The surface that this nanobody covers on large ribosomal subunit protein uL23 is made mostly of loops, bordered by a short piece of strand and one side of a helix. It offers aromatic and aliphatic side chains for burial, alongside polar groups and stretches of backbone that can form hydrogen bonds.

The target sequence is: MSKRVLIRPYVTEKTTQQMQEGKYSFMCGLDATKTEIRRAVEHRYDGVEVEDVRTQVVPGKRRRQFRDGNMIEGRTSGFKKAIVDLDPDGEQIDFFEGI

The starting nanobody is: QVQLQESGGGLVQAGGSLRLSCAASGRTFSIFNMGWFRQAPGKEREFVTAILRIGGRTNYADSVKGRFTISRDNAKNTAYLQMNSLKPEDTAVYYCAGVATSPPPSGGLEYYWGQGTQVTVSS

Folding the sequences together gives this model.
């Protein structure tokens, strides 16, 4: 059973600007390690070389739902945000892989 | 809404050259990574090349390195593909593609495709 390491690119105005500097942000599984993230990025995107990985856990949020006539509160799952620095001499991520 | 339109395809003899253009309308072109894909008869669509929105960084498929050059002119909202030393195996429909980030709340990637232009390289 394999876990999901890279879920999807994590896109905001800030992370979009960071792409200009070879820094790419991803939403990752909570259990993903920096080593697993590096390997997943290098596997997913041909020719890239990862120089550094930084991670931050983003906690889940409270969520309410109506069920069986009652209001029920729960939490959404959090995720791990990863910032991946690529070697500028290698390929960069153009986001056309796999489409 | 973004629309992409290719032009410049046609018939050319092996060893010849063509220049494709991809004009974009609807949103500021400078926010897009631009790329070219191609699909030969009976084959899956394949990546050819891309140019990033900032810095002019480029990616090329190994099969076209040294023969094809991608460029962009943000003032004209146009990407170009210069194809030199063409071979019969380059025969395909060529598609322009664009990808941009979407600001919050969507916060994702938006992909756009042109309609394609035929390139035929005779031997």
């Amino acid at each position: 059973m394999s876990k999901r390491v890279l879920i999807r690119p994590y896109v905001t105005e800030k992370t979009t600007q960071q792409m200009q500097e070879g820094k790419y942000s991803f939403m990752c599984g909570l259990d993903a390690t920096k080593t697993e993230i590096r390997r997943a990025v290098e596997h997913r995107y041909d020719g890239v070389e990862v120089e550094d990985v930084r991670t931050q856990v983003v906690p889940g949020k409270r969520r309410r739902q109506f069920r069986d006539g009652n209001m029920i509160e729960g939490r959404t799952s959090g995720f791990k945000k990863a910032i991946v620095d690529l070697d500028p001499d290698g390929e960069q991520i153009d986001f056309f892989e796999g489409i | 809404q973004v629309q992409l339109q290719e032009s410049g395809g046609g018939l050319v003899q092996a060893g010849g050259s063509l220049r494709l253009s991809c004009a974009a309308s609807g949103r500021t072109f400078s926010i897009f990574n631009m790329g070219w894909f191609r699909q030969a008869p009976g084959k899956e669509r394949e990546f050819v090349t891309a140019i990033l929105r900032i810095g002019g960084r480029t990616n090329y498929a190994d099969s076209v390195k040294g023969r094809f050059t991608i460029s962009r002119d943000n003032a004209k909202n146009t990407a170009y593909l210069q194809m030199n030393s063409l071979k019969p195996e380059d025969t395909a429909v060529y598609y322009c593609a664009g990808v941009a980030t979407s600001p919050p709340p969507s916060g994702g990637l938006e992909y756009y495709w042109g309609q394609g232009t035929q390139v035929t390289v005779s031997s």

All structures and effects on binding described here are computed, not measured. Numbering runs sequentially along each chain and follows no antibody scheme. Every change is in the binder, and each variant is compared with its parent, the best design so far.

The first variant changes N to Y at position 33 in CDR1 and G to T at position 108 in CDR3. The asparagine hydrogen-bonds to the backbone of target D94, while the glycine grazes target R8 and V11. Predicted binding is essentially unchanged, and the parent stays. In a shifted pose, the tyrosine bonds to target D94 and meets F95 and F96, but contacts lost elsewhere may offset the gains.

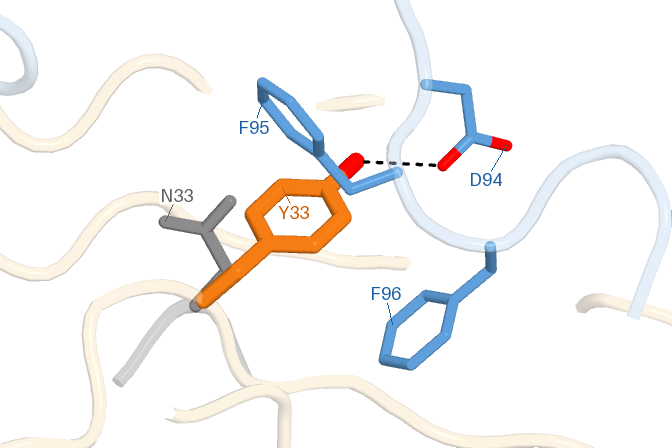
N to Y at position 33 near target D94, F95 and F96, with the old side chain gray, the new one orange and target residues blue. The close-ups each come from a single predicted structure, whose polar contacts are dashed; some don't hold up in repeat predictions, and the text doesn't count them.

Next come R to T at position 57 in CDR2 and L to Y at position 109 in CDR3. The arginine bonds to the backbone of target P88 and G90 and rests against Q92; the leucine covers target P9, V11 and F95. The modelled interface deteriorates sharply, leaving no reliable pose. Threonine is probably too short to replace the arginine's bonds.

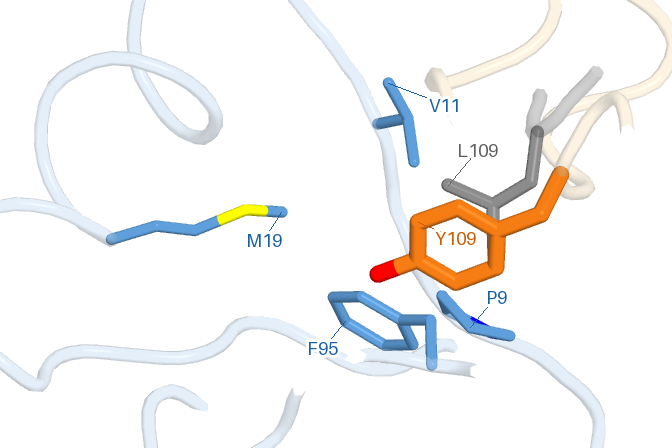
L to Y at position 109, overlaid on the parent's pose near target P9, V11 and F95.

The same two sets of contacts are at stake with R to L at position 57 and L to E at position 109. This variant is predicted to bind far more weakly, and its placement is uncertain. A leucine side chain cannot donate hydrogen bonds, which may contribute.

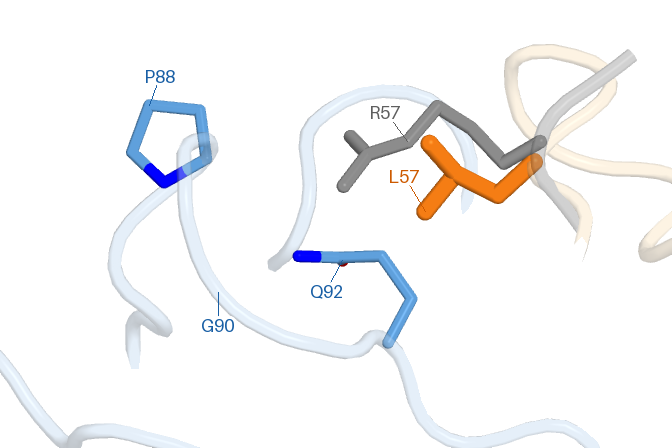
R to L at position 57, overlaid near target P88, G90 and Q92.

R to H at position 57 is then paired with V to M at position 99, where the CDR3 valine touches target F96. The pair is computed to be strongly unfavorable. No dependable pose emerges, but histidine may fall short of the target backbone and methionine may crowd the ring.

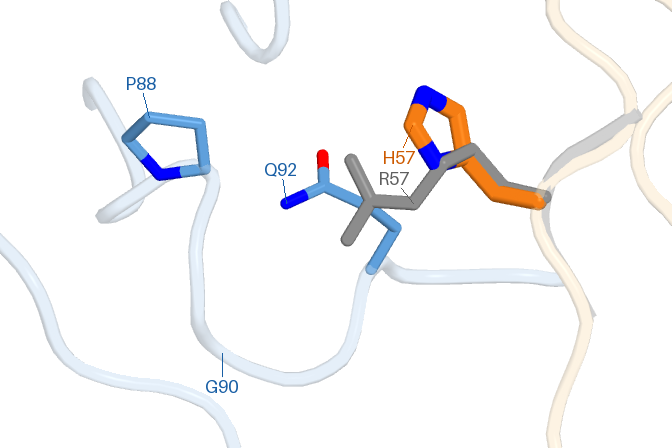
R to H at position 57, overlaid near target P88, G90 and Q92.

G to A at position 35 alters a CDR1 residue that skims target F96, and R to S at position 53 alters a CDR2 residue just reaching target T16 and Q20. Predicted binding is much weaker, with the pose unresolved. Even an added methyl group may be too much beside the ring.

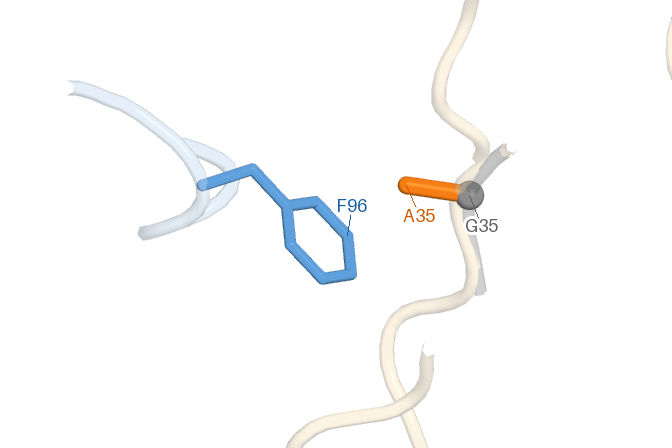
G to A at position 35, overlaid near target F96.

Another variant carries A to K at position 50 in CDR2 and G to K at position 98 in CDR3. The alanine lies against target D94 and F96, and the glycine brushes that same ring. The modelled interface deteriorates greatly. Although the new contacts are uncertain, long, charged side chains plausibly suit this hydrophobic spot poorly.

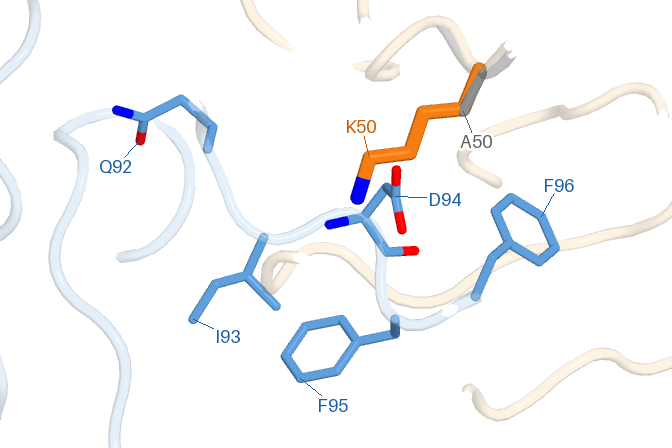
A to K at position 50, overlaid near target D94, F95 and F96.

I to R at position 54 replaces a CDR2 contact with target Q20, while L to M at position 109 replaces the leucine over target P9, V11 and F95. Binding is predicted to be far weaker. Without a trustworthy pose, the contacts offer no explanation.

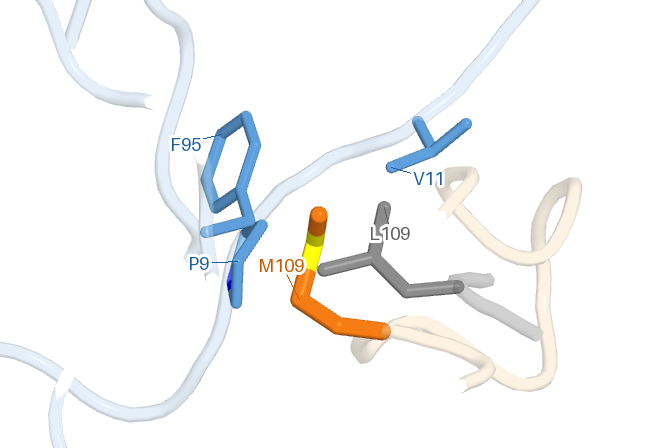
L to M at position 109, overlaid near target P9, V11 and F95.

Within CDR3, G to N at position 98 and S to K at position 102 affect light contacts with target F96 and V11, respectively. The result is computed to be highly unfavorable, and the binder finds no clear position. The loop may need glycine's small size or backbone freedom.

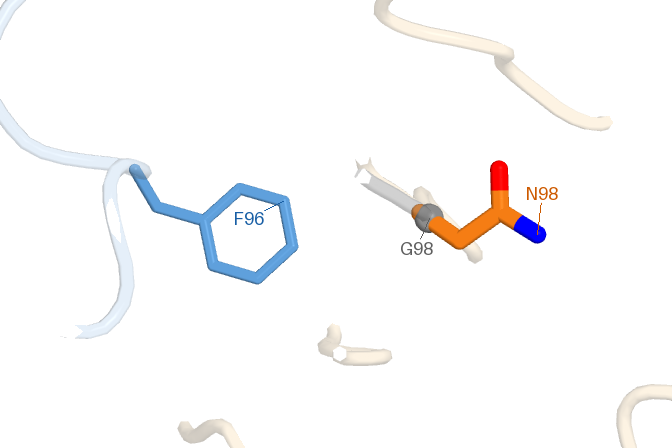
G to N at position 98, overlaid near target F96.

G to F at position 98 and G to H at position 108 put rings where glycines graze the target, the former at F96 and the latter at R8 and V11. The modelled interface deteriorates severely and its geometry becomes doubtful. Since position 108 accepted threonine earlier, crowding at 98 seems the likelier cause.

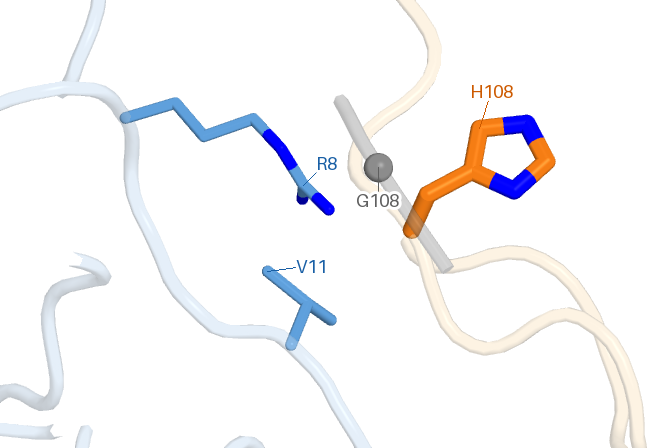
G to H at position 108 near target R8 and V11.

In CDR2, I to R at position 54 joins R to K at position 57, altering the contact with target Q20 and the bonds to target P88 and G90. The variant is predicted to bind much more weakly, with no settled pose. Lysine keeps the charge, so arginine's forked hydrogen-bonding tip may matter, although the change at 54 could also be responsible.

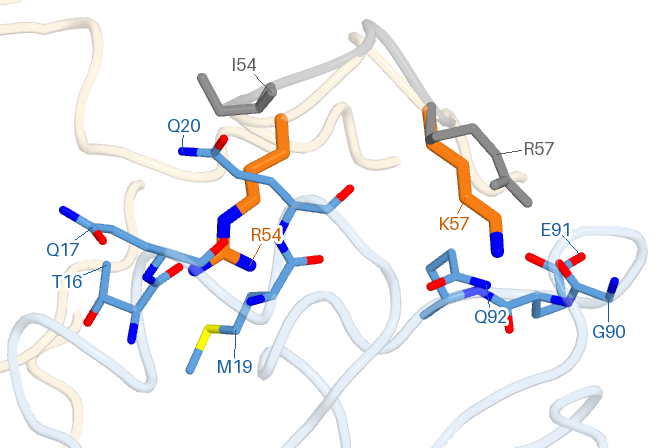
R to K at position 57 and I to R at position 54, overlaid near target Q20, G90 and Q92.

L to D at position 52 and N to D at position 59 both concern target Q92 and D94, which these CDR2 residues engage by packing and hydrogen bonding, respectively. The combination is computed to be very unfavorable. Its pose is unreliable, but repulsion between the new carboxylates and target D94 is a reasonable inference.

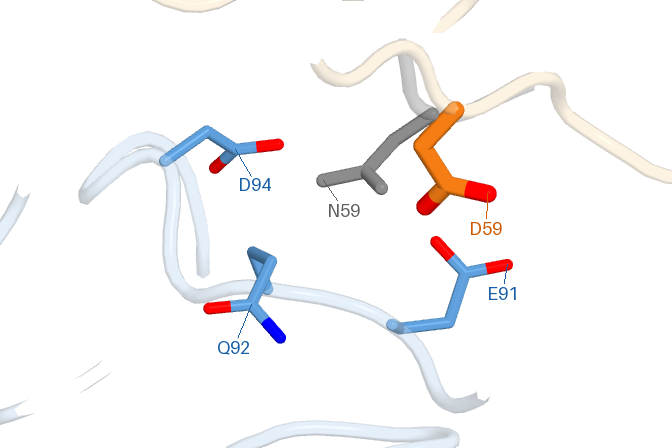
N to D at position 59, overlaid near target E91, Q92 and D94.

G to I at position 35, at the edge of target F96, comes with T to H at position 58, where the CDR2 threonine just meets target E91. Predicted binding weakens greatly, and no clear complex forms in the model. As with alanine, bulk at 35 may deny the ring its space.

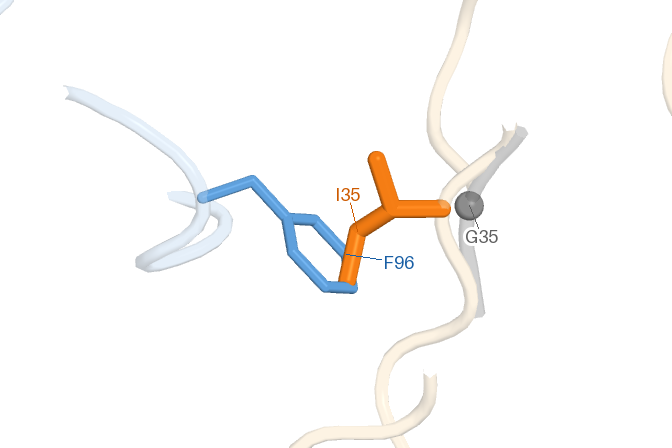
G to I at position 35, overlaid near target F96.

The next variant has T to K at position 101 and L to F at position 109. The CDR3 threonine touches target V11 and bonds to T16, and the leucine lies over target P9, V11 and F95. The modelled interface deteriorates steeply. Placement is uncertain, though either larger side chain might overfill the space around target V11.

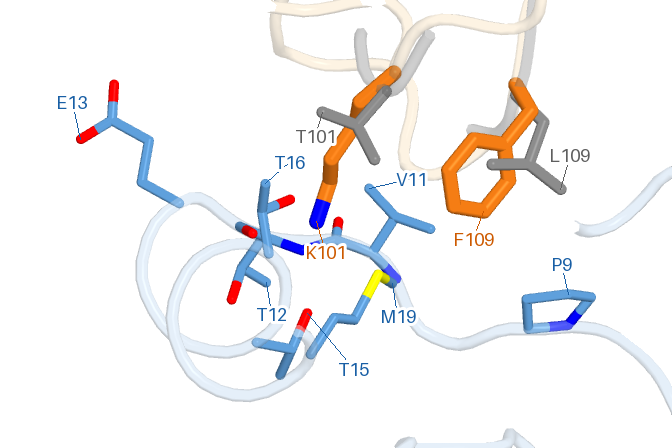
L to F at position 109 and T to K at position 101, overlaid near target P9, V11 and T16.

V to L at position 99 enlarges a residue against target F96, and G to K at position 108 adds a charge by target R8 and V11. Together they are computed to be strongly unfavorable, leaving the pose undefined. Crowding of the ring and repulsion from the arginine are both possible.

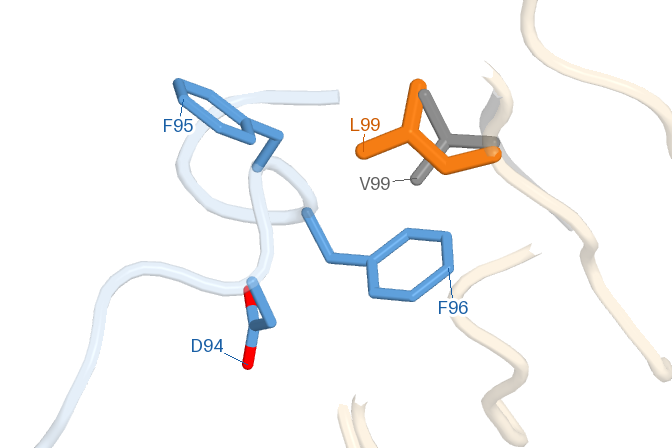
V to L at position 99, overlaid near target D94, F95 and F96.

N to Q at position 33 lengthens the amide that bonds to the backbone of target D94, and R to Y at position 53 replaces a glancing contact with target T16 and Q20. This variant is predicted to bind more tightly and becomes the parent. The glutamine bonds to target D94 and the backbone of F95 while lying against F95 and F96. Binder F32 gains contacts with target V11, T16 and M19, although some others disappear, including the bond from binder N59 to the backbone of target Q92. Because the tyrosine makes no steady contact here, glutamine's reach is a plausible explanation, but neither change is tested alone.

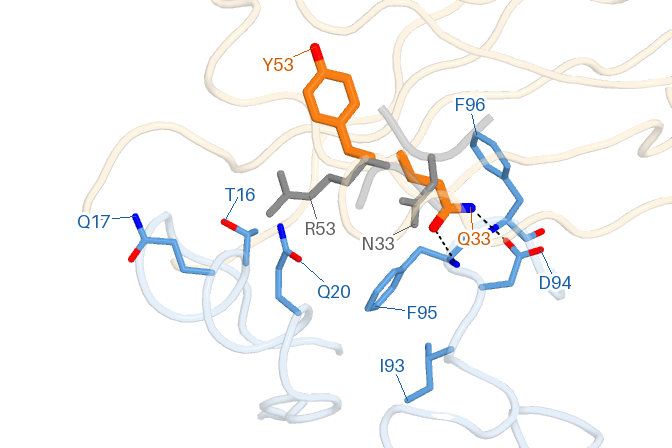
N to Q at position 33 and R to Y at position 53 near target T16, Q20, D94, F95 and F96.

On this parent, V to M at position 99 is combined with T to S at position 101. The valine now touches target F95 and F96, and the threonine target V11 and T12. Predicted binding is far weaker. Methionine still meets both rings, but serine keeps only target V11, and binder Y111 loses target F96. Compact, beta-branched side chains may hold CDR3 in a better-fitting shape.

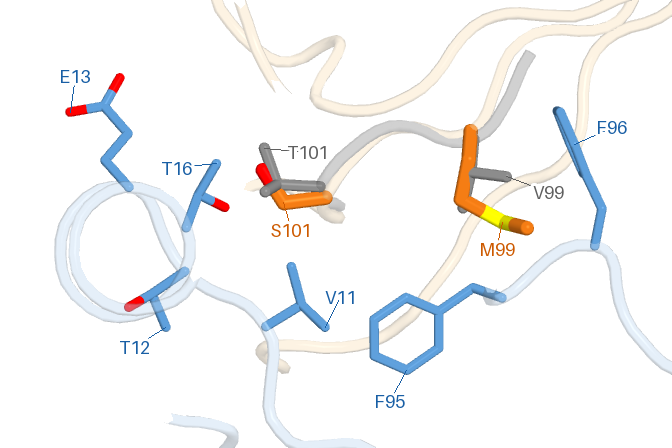
T to S at position 101 and V to M at position 99 near target V11, T12, F95 and F96.

I to A at position 54 trims the side chain against target Q20, and L to E at position 109 replaces a leucine now touching target P9 and V11. The modelled interface improves, and both changes are kept. Alanine scarcely reaches target Q20 and glutamate retains only target V11, so packing does not explain the gain. Attraction to nearby target R8 is conceivable, though no salt bridge is seen. The earlier loss with this same glutamate therefore probably owes more to its partner, R to L at position 57.

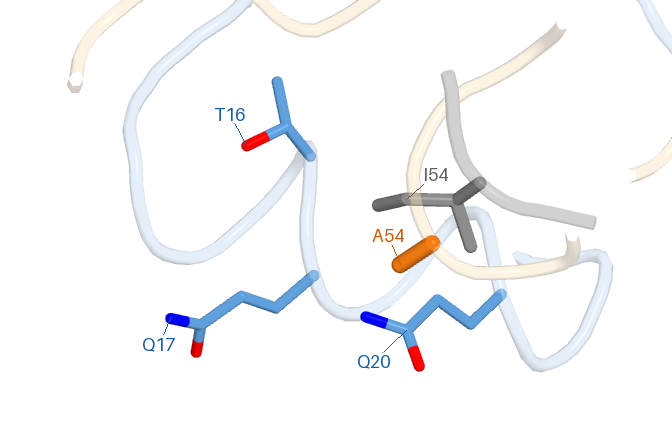
I to A at position 54 near target T16, Q17 and Q20.

The best design overall carries Q33, Y53, A54 and E109, and is predicted to bind far more tightly than the start. Its sequence is: QVQLQESGGGLVQAGGSLRLSCAASGRTFSIFQMGWFRQAPGKEREFVTAILYAGGRTNYADSVKGRFTISRDNAKNTAYLQMNSLKPEDTAVYYCAGVATSPPPSGGEEYYWGQGTQVTVSS

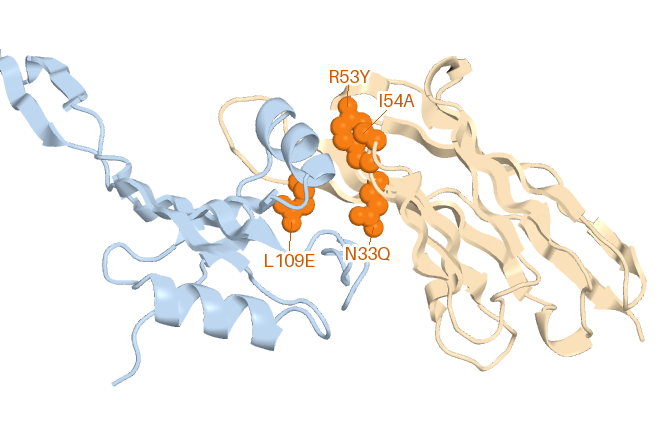
The final complex, with the target pale blue, the binder pale orange and side chains that differ from the start as orange spheres.

The predictions favor a binder that encloses target F95, F96 and I99 in hydrophobic side chains, supplied here by framework F37, F47 and W113 together with A50, A97, V99 and Y111. Around this core, they favor neutral amides at binder positions 33 and 59 for target D94, and arginine at 57 for the backbone of target P88 and G90. Binder F32 and T101 cover target V11, while the backbone of binder S106 and G107 bonds to target R8.

Because the changes come in pairs, advice on single positions remains an inference. Binder positions 53, 54 and 109 accept some substitutions, though by no means all. The modelled results argue for keeping glycine at 35 and 98 and compact branched residues at 99 and 101, and against lysine at 50, acids facing target D94, or any replacement of binder R57.